User: My target is a plasmid stabilization protein from Bacteroidota: MEKIIIYLPEVRIYFNDLMDVLFKQEYFGFMDSAEEYVLKIKSFIEENIATFPAKNTPVELQQYGEKYLTYKANEHTSWYIFFSQIEQNYFIKFITNNHTSLAAKLNIDY

My starting minibinder is: HASAKELRDLRAEKARINAKLNVVHNDYKAEQAKLEAEGDEKGLKANLQEYGRRAVPVQKEYDKYDAKIADAEARSQ

Folding the sequences together gives this model.
């Protein structure tokens, strides 16, 4: 059975905005590095979403989907990827990181 | 050896496909809001499945043109 990953438009916009921020703040020094950072997040989703035991989304955040994945990008930054699953379809509805006030509601990754 | 015309045409096609995605997204959001107001849990699930059914082929088409643009940009450098 093959999984299908569907990014909601807000998530597609978020990834584009993230690449732009990382490039403009000279985080990587050039666009290829910013693109590689976002690609690693997407690759993590593709490789793990069907097989890794996702955590249940807290009731306060259920609007973003029933489950979420945690991707630890480095020692300081973890990404939280919220999704809903219907059969083989995984709808990626929201993404944030541990530096946002919303992430505090996850109560795990301070 | 990508021409300026090639890149312009590819980007115009990607923009057209993105407009299709926006229609699918807007239809999804409008129906979601209605179903949430009605408390229709089965409807919310069905609406998400319909979004996926409509969005998947359009998203695949979008990604194909995105790749063509990246290849063309690499050839023009």
């Amino acid at each position: 059975m093959e999984k299908i990953i569907i990014y909601l438009p807000e998530v597609r916009i978020y990834f584009n905005d993230l690449m732009d921020v990382l490039f403009k703040q000279e985080y990587f020094g050039f666009m290829d590095s910013a693109e590689e950072y976002v690609l690693k997040i997407k690759s993590f989703i593709e490789e793990n979403i069907a097989t890794f035991p996702a955590k249940n989304t807290p009731v306060e955040l259920q609007q973003y989907g029933e489950k979420y994945l945690t991707y630890k990008a480095n020692e300081h930054t973890s990404w939280y990827i919220f999704f809903s699953q219907i059969e083989q379809n995984y709808f990626i509805k929201f993404i944030t990181n541990n530096h946002t006030s919303l992430a505090a509601k996850l109560n795990i990754d301070y | 050896h990508a021409s300026a015309k090639e890149l312009r045409d590819l980007r115009a096609e990607k923009a057209r496909i993105n407009a299709k995605l926006n229609v699918v997204h807007n239809d999804y959001k409008a129906e979601q809001a209605k179903l949430e107001a009605e408390g229709d849990e089965k409807g919310l699930k069905a609406n998400l499945q319909e979004y996926g059914r409509r969005a998947v082929p359009v998203q695949k088409e979008y990604d194909k043109y995105d790749a063509k643009i990246a290849d063309a940009e690499a050839r023009s450098q």

How does it sit on the target?

Expert: Binder helix 2 covers a largely hydrophobic patch on the target's strands. Its Lys45 and Gln49 meet target Ile86, its Leu48 lies against Phe91 and Lys93, its Tyr51 against Ile6, Leu8 and Phe91, and its Val56 against Ile4 and Ile6. From binder helix 1, His25 rests on target Pro9, Tyr28 rests on Leu8, and Lys29 forms a salt bridge with Glu10. All structures and binding effects here are computed, not measured, and may be mistaken.

User: Each trial edits the current lead, initially this design. Does Q59F weaken the interaction?

Expert: Yes, it is predicted to weaken it. Binder Gln59, on helix 2, only grazes target Ile5 and Arg12. With phenylalanine the binder cannot be placed reliably, so a poor fit for the rigid ring is only an inference.

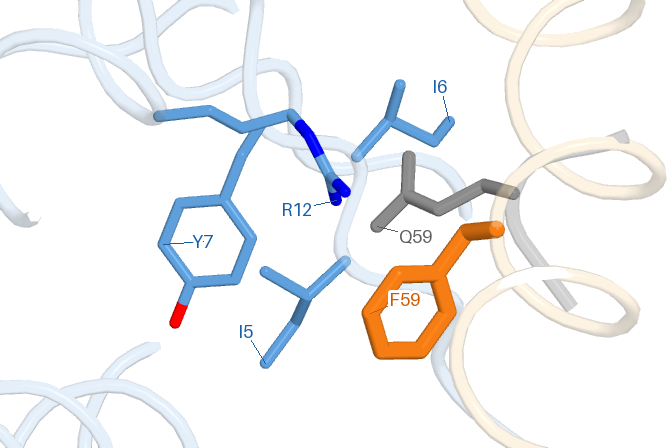
Q59F overlaid on the earlier pose, with the old side chain gray, the new one orange, and target Ile5, Ile6, Tyr7 and Arg12 blue. These views use one predicted model apiece and draw its polar contacts as dashes; only those that persist from model to model count as bonds in the text.

User: What is the expected effect of Q59V on binding?

Expert: It is expected to diminish binding. Again, glutamine's light contact gives way to an uncertain pose. Valine branches close to the backbone and suits helices poorly, which may contribute.

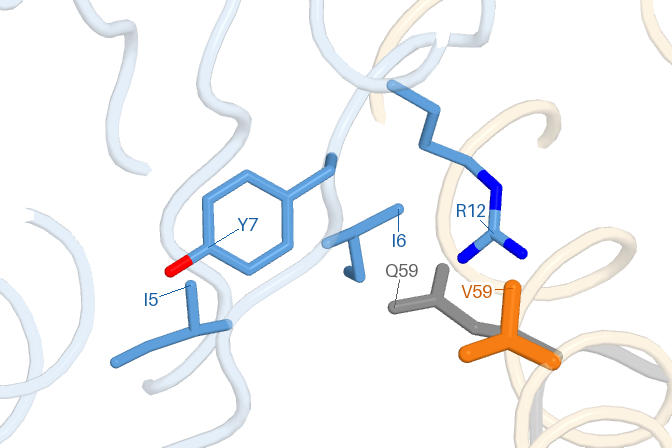
Q59V overlaid on the earlier pose, beside target Ile5, Ile6, Tyr7 and Arg12.

User: Identify the impact of Y28W on binding strength.

Expert: Predicted strength is essentially unaffected, and the edit is not kept. Either ring on binder helix 1 lies against target Leu8. Elsewhere, binder Lys29 loses its salt bridge to target Glu10, and binder Leu48 loses touch with target Lys93, with no evident net cost.

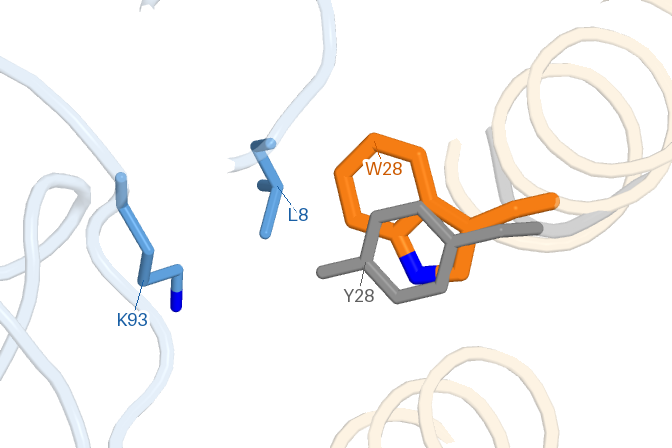
Y28W with target Leu8 and Lys93.

User: Does L48K weaken the interaction?

Expert: Yes, the predicted weakening is large. Binder Leu48, on helix 2, sits against target Phe91 and Lys93, while the lysine variant has no dependable pose. A likely reason is that it trades hydrophobic contact for a positive charge beside the target's own lysine.

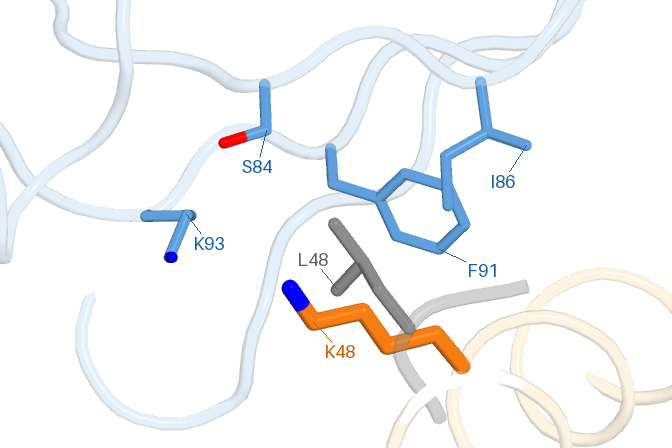
L48K with target Ser84, Ile86, Phe91 and Lys93.

User: What effect should I expect from E13M+L21W+Q59F?

Expert: Expect diminished binding. On binder helix 1, Glu13 has no lasting target contact and Leu21 just brushes target Arg12, as Gln59 does from helix 2. The variant's placement is uncertain. Q59F is unfavorable alone, but the other edits' effects cannot be separated.

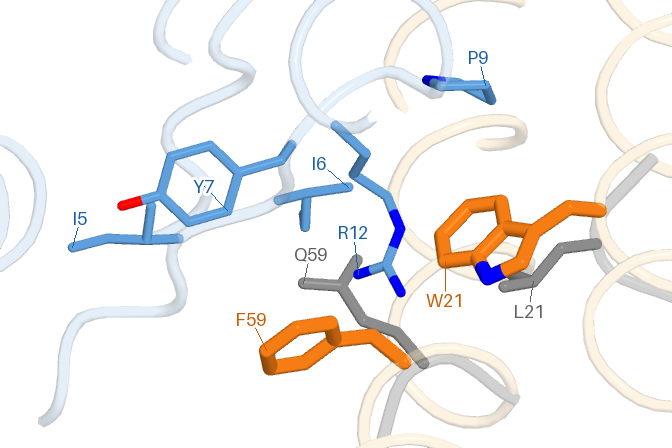
Q59F and L21W overlaid on the earlier pose, near target Ile5, Ile6, Tyr7, Pro9 and Arg12.

User: Identify the impact of L48T on binding strength.

Expert: Computed strength decreases. The binder no longer settles convincingly on the target. Threonine is shorter and more polar than leucine, so it probably covers target Phe91 and Lys93 less well.

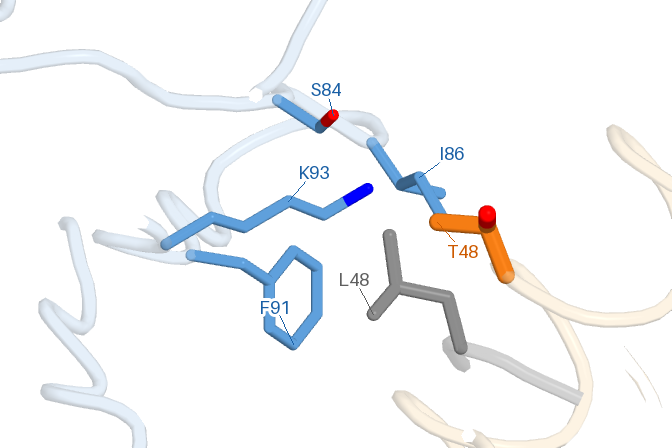
L48T with target Ser84, Ile86, Phe91 and Lys93.

User: Does Y51L loosen the interaction?

Expert: Yes, the modelled interaction weakens. Binder Tyr51, on helix 2, spans target Ile6, Leu8 and Phe91, and no trustworthy pose emerges with leucine. Hydrophobicity alone seems insufficient here, perhaps because reaching across these residues takes a broad ring.

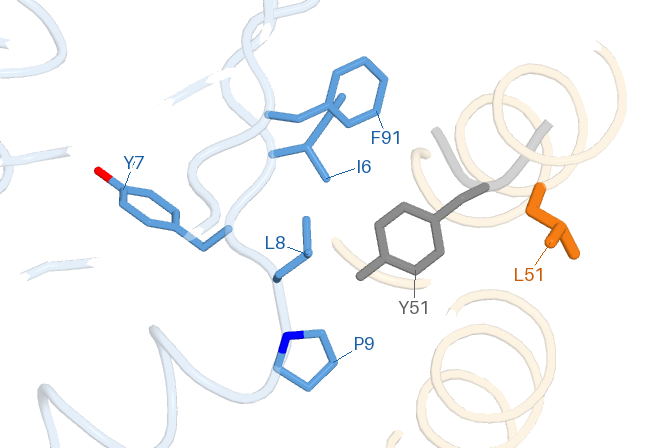
Y51L overlaid on the earlier pose, with target Ile6, Tyr7, Leu8, Pro9 and Phe91.

User: In short, what is Q59A expected to do?

Expert: It is expected to have almost no effect, so the starting design remains the current lead. Binder Ala59 still skims target Arg12 but no longer reaches Ile5. Glutamine apparently contributes little in this design, suggesting that phenylalanine and valine suffer from what they introduce.

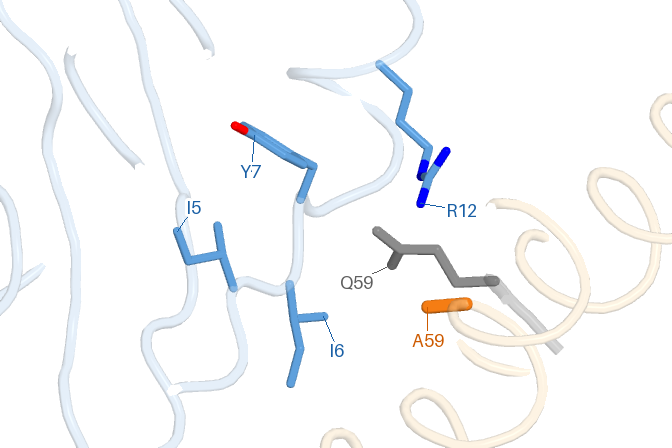
Q59A with target Ile5, Ile6, Tyr7 and Arg12.

User: Identify the impact of L21I+L48A+Q49E.

Expert: Predicted binding strength falls sharply. Beforehand, binder Leu21 brushes target Arg12, Leu48 meets target Phe91 and Lys93, and Gln49 meets target Ile86. Afterwards the pose is unresolved. Removing hydrophobic bulk while adding a charge beside this patch could explain it, but no edit can be singled out.

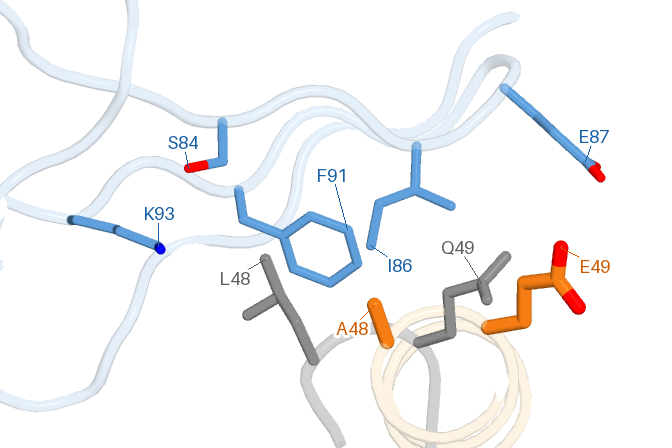
L48A and Q49E with target Ser84, Ile86, Glu87, Phe91 and Lys93.

User: Does A15E+H25Y+Q59F weaken the interaction?

Expert: Yes, a weaker interaction is predicted. On binder helix 1, Ala15 makes no consistent contact and His25 rests on target Pro9. The variant cannot be positioned with confidence, and because it includes Q59F, it says little about the other edits.

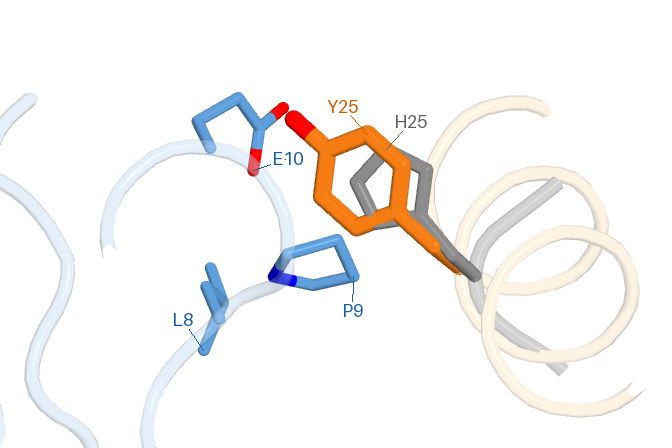
H25Y overlaid on the earlier pose, with target Leu8, Pro9 and Glu10.

User: What is the expected effect of V56L?

Expert: It is expected to enhance binding, and this variant becomes the current lead. On binder helix 2, valine touches target Ile4 and Ile6, while leucine touches only Ile4. However, binder Gln59 now hydrogen bonds to the backbone of target Ile5 and Tyr7. The longer, more helix-friendly leucine may seat the helix so that glutamine's amide can pair with the strand.

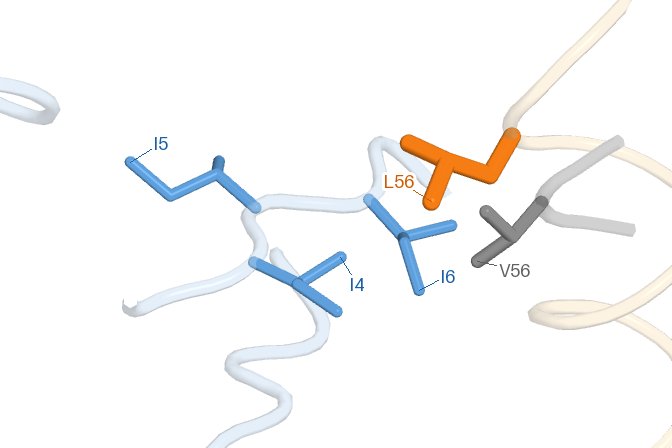
V56L with target Ile4, Ile5 and Ile6.

User: Identify the impact of Q59R on binding strength.

Expert: Modelled strength decreases. Binder Gln59's hydrogen bonds to the target backbone disappear, and arginine lies against target Arg12, bringing positive charges together. Binder Asn18 also loses a hydrogen bond to that target arginine. Repulsion and lost bonds plausibly both contribute.

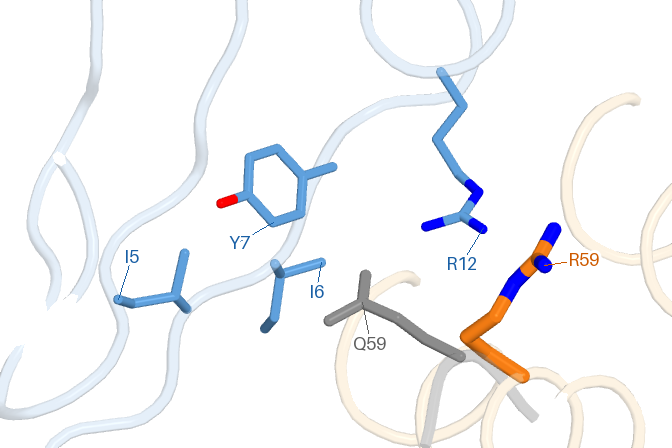
Q59R with target Ile5, Ile6, Tyr7 and Arg12.

User: Does L48F+Q49R+G52L weaken the interaction?

Expert: Yes, it is predicted to weaken it greatly. On helix 2 of the current lead, Leu48 nestles among target Leu8, Phe91 and Lys93, Gln49 meets target Ile86, and Gly52 grazes target Ile6 and Phe91. The variant has no reliable placement. Enlarging all these residues may crowd a close-fitting surface, though their separate roles are unknown.

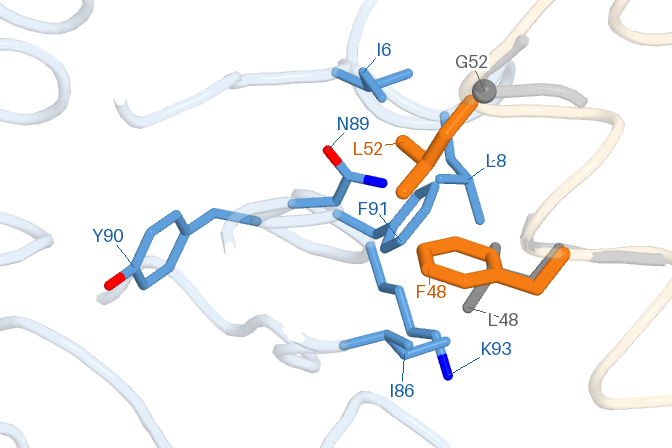
L48F and G52L overlaid on the earlier pose, with target Ile6, Leu8, Ile86, Phe91 and Lys93 among the residues drawn.

User: What effect should I expect from L21I+E73R+Q77L?

Expert: Expect greatly enhanced binding; these edits join V56L in the current lead. Binder Glu73, on helix 2, sits near the similarly negative target Asp32 and Glu35, whereas Arg73 contacts Asp32 and forms a salt bridge with Glu35. Binder Arg11 and Lys14 also gain salt bridges to target Glu35, and binder Tyr51 gains contact with target Tyr7.

Binder position 21 rests against target Arg12 both before and after, and position 77, in the terminal loop, has no lasting contact either way. The charge reversal is the likeliest explanation, but it is not tested alone.

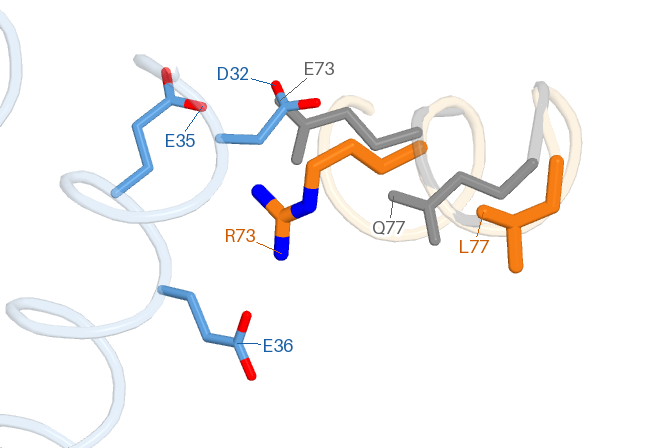
E73R and Q77L, with the old binder overlaid on the new pose and target Asp32, Glu35 and Glu36 drawn.

User: Identify the impact of R11F+Y51R+I69T.

Expert: Computed binding strength drops steeply. Binder Arg11, on helix 1, touches target Met31 and forms salt bridges with Asp32 and Glu35; phenylalanine keeps none of this. Binder Tyr51 lies along target Ile6 through Pro9 and hydrogen bonds to the Tyr7 backbone; arginine merely brushes Leu8. Binder position 69, on helix 2, skims target Glu35 either way.

Binder Lys14 also loses its salt bridge, and Tyr28 its hold on target Leu8 and Pro9. New contacts from binder Leu48 to target Ile86 and binder Tyr62 to target Arg12 evidently do not compensate. Both charged and hydrophobic contacts suffer, so the loss cannot be assigned to one edit.

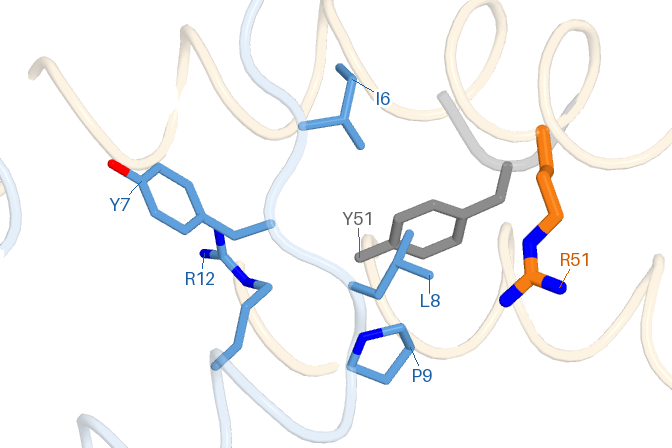
Y51R with target Ile6, Tyr7, Leu8, Pro9 and Arg12.

User: Does L48A alone weaken the interaction?

Expert: Yes, the predicted interaction weakens. Binder Ala48 keeps target Phe91 and picks up Ile86, but gives up Leu8 and Lys93, and the pose shifts. Binder Lys14 and Asn22 gain hydrogen bonds to target Asn16 and Arg12 respectively, and binder His25 reaches target Leu8. Meanwhile, binder Tyr28 leaves that leucine, and binder Arg11 and Lys14 lose their bridges to target Glu35. This suggests that Leu48 helps align the whole binder.

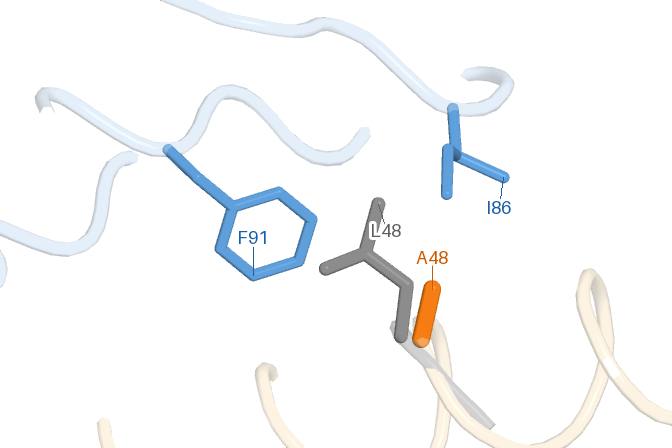
L48A, with the old binder overlaid on the new pose, beside target Ile86 and Phe91.

User: What is the expected effect of I21F?

Expert: It is expected to enhance binding, and the edit is kept. Both side chains lie against target Arg12 from binder helix 1, so the contacts alone do not explain the gain. An aromatic face can attract arginine's flat, positive end, which is one possible reason.

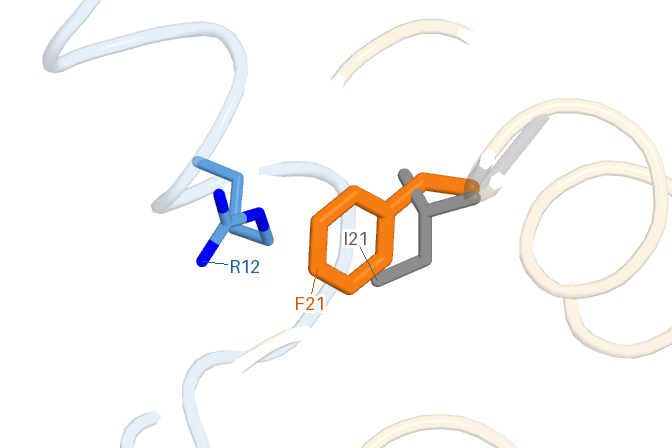
I21F with target Arg12.

User: Which design is best overall?

Expert: The one carrying L21F+V56L+E73R+Q77L, which is predicted to bind far better than the start: HASAKELRDLRAEKARINAKFNVVHNDYKAEQAKLEAEGDEKGLKANLQEYGRRALPVQKEYDKYDAKIADARARSL

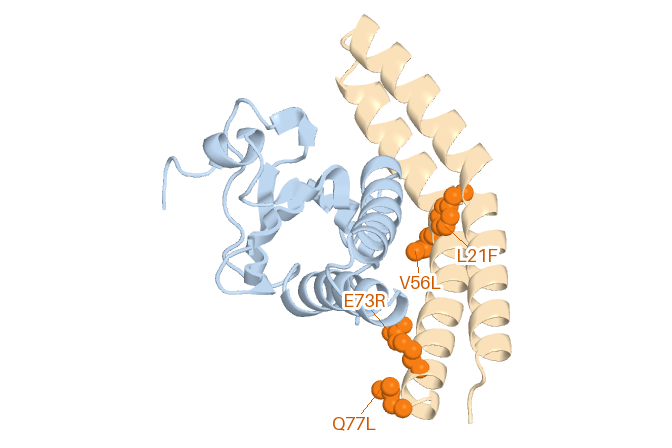
The whole final complex, with the target pale blue, the binder pale orange, and side chains that differ from the start as orange spheres.

User: What does this target want from a binder?

Expert: The predictions favor a fitted hydrophobic center. That means leucine at binder position 48 against target Leu8, Phe91 and Lys93, tyrosine at 51 along target Ile6 through Pro9, and leucine at 56 against target Ile4. An aromatic ring at binder 28 covers target Leu8, with tryptophan offering no advantage over tyrosine.

Around that center, they favor glutamine at binder 59 for backbone hydrogen bonds, which appear once Leu56 is present, and phenylalanine at 21 against target Arg12. The target's acidic Asp32 and Glu35 suit positive side chains: in the final model, binder Arg11 and Lys14 supply the salt bridges, while Arg73 simply contacts target Asp32. Binder Asp66 likewise pairs with target Lys42.

They disfavor small, polar or charged residues at binder 48, leucine at 51, and phenylalanine, valine or arginine at 59. Less certainly, since the evidence comes from combined edits, they disfavor enlarging binder positions 48, 49 and 52 together, replacing Arg11 and Tyr51 together, or leaving a negative charge at 73 facing the target's acidic patch.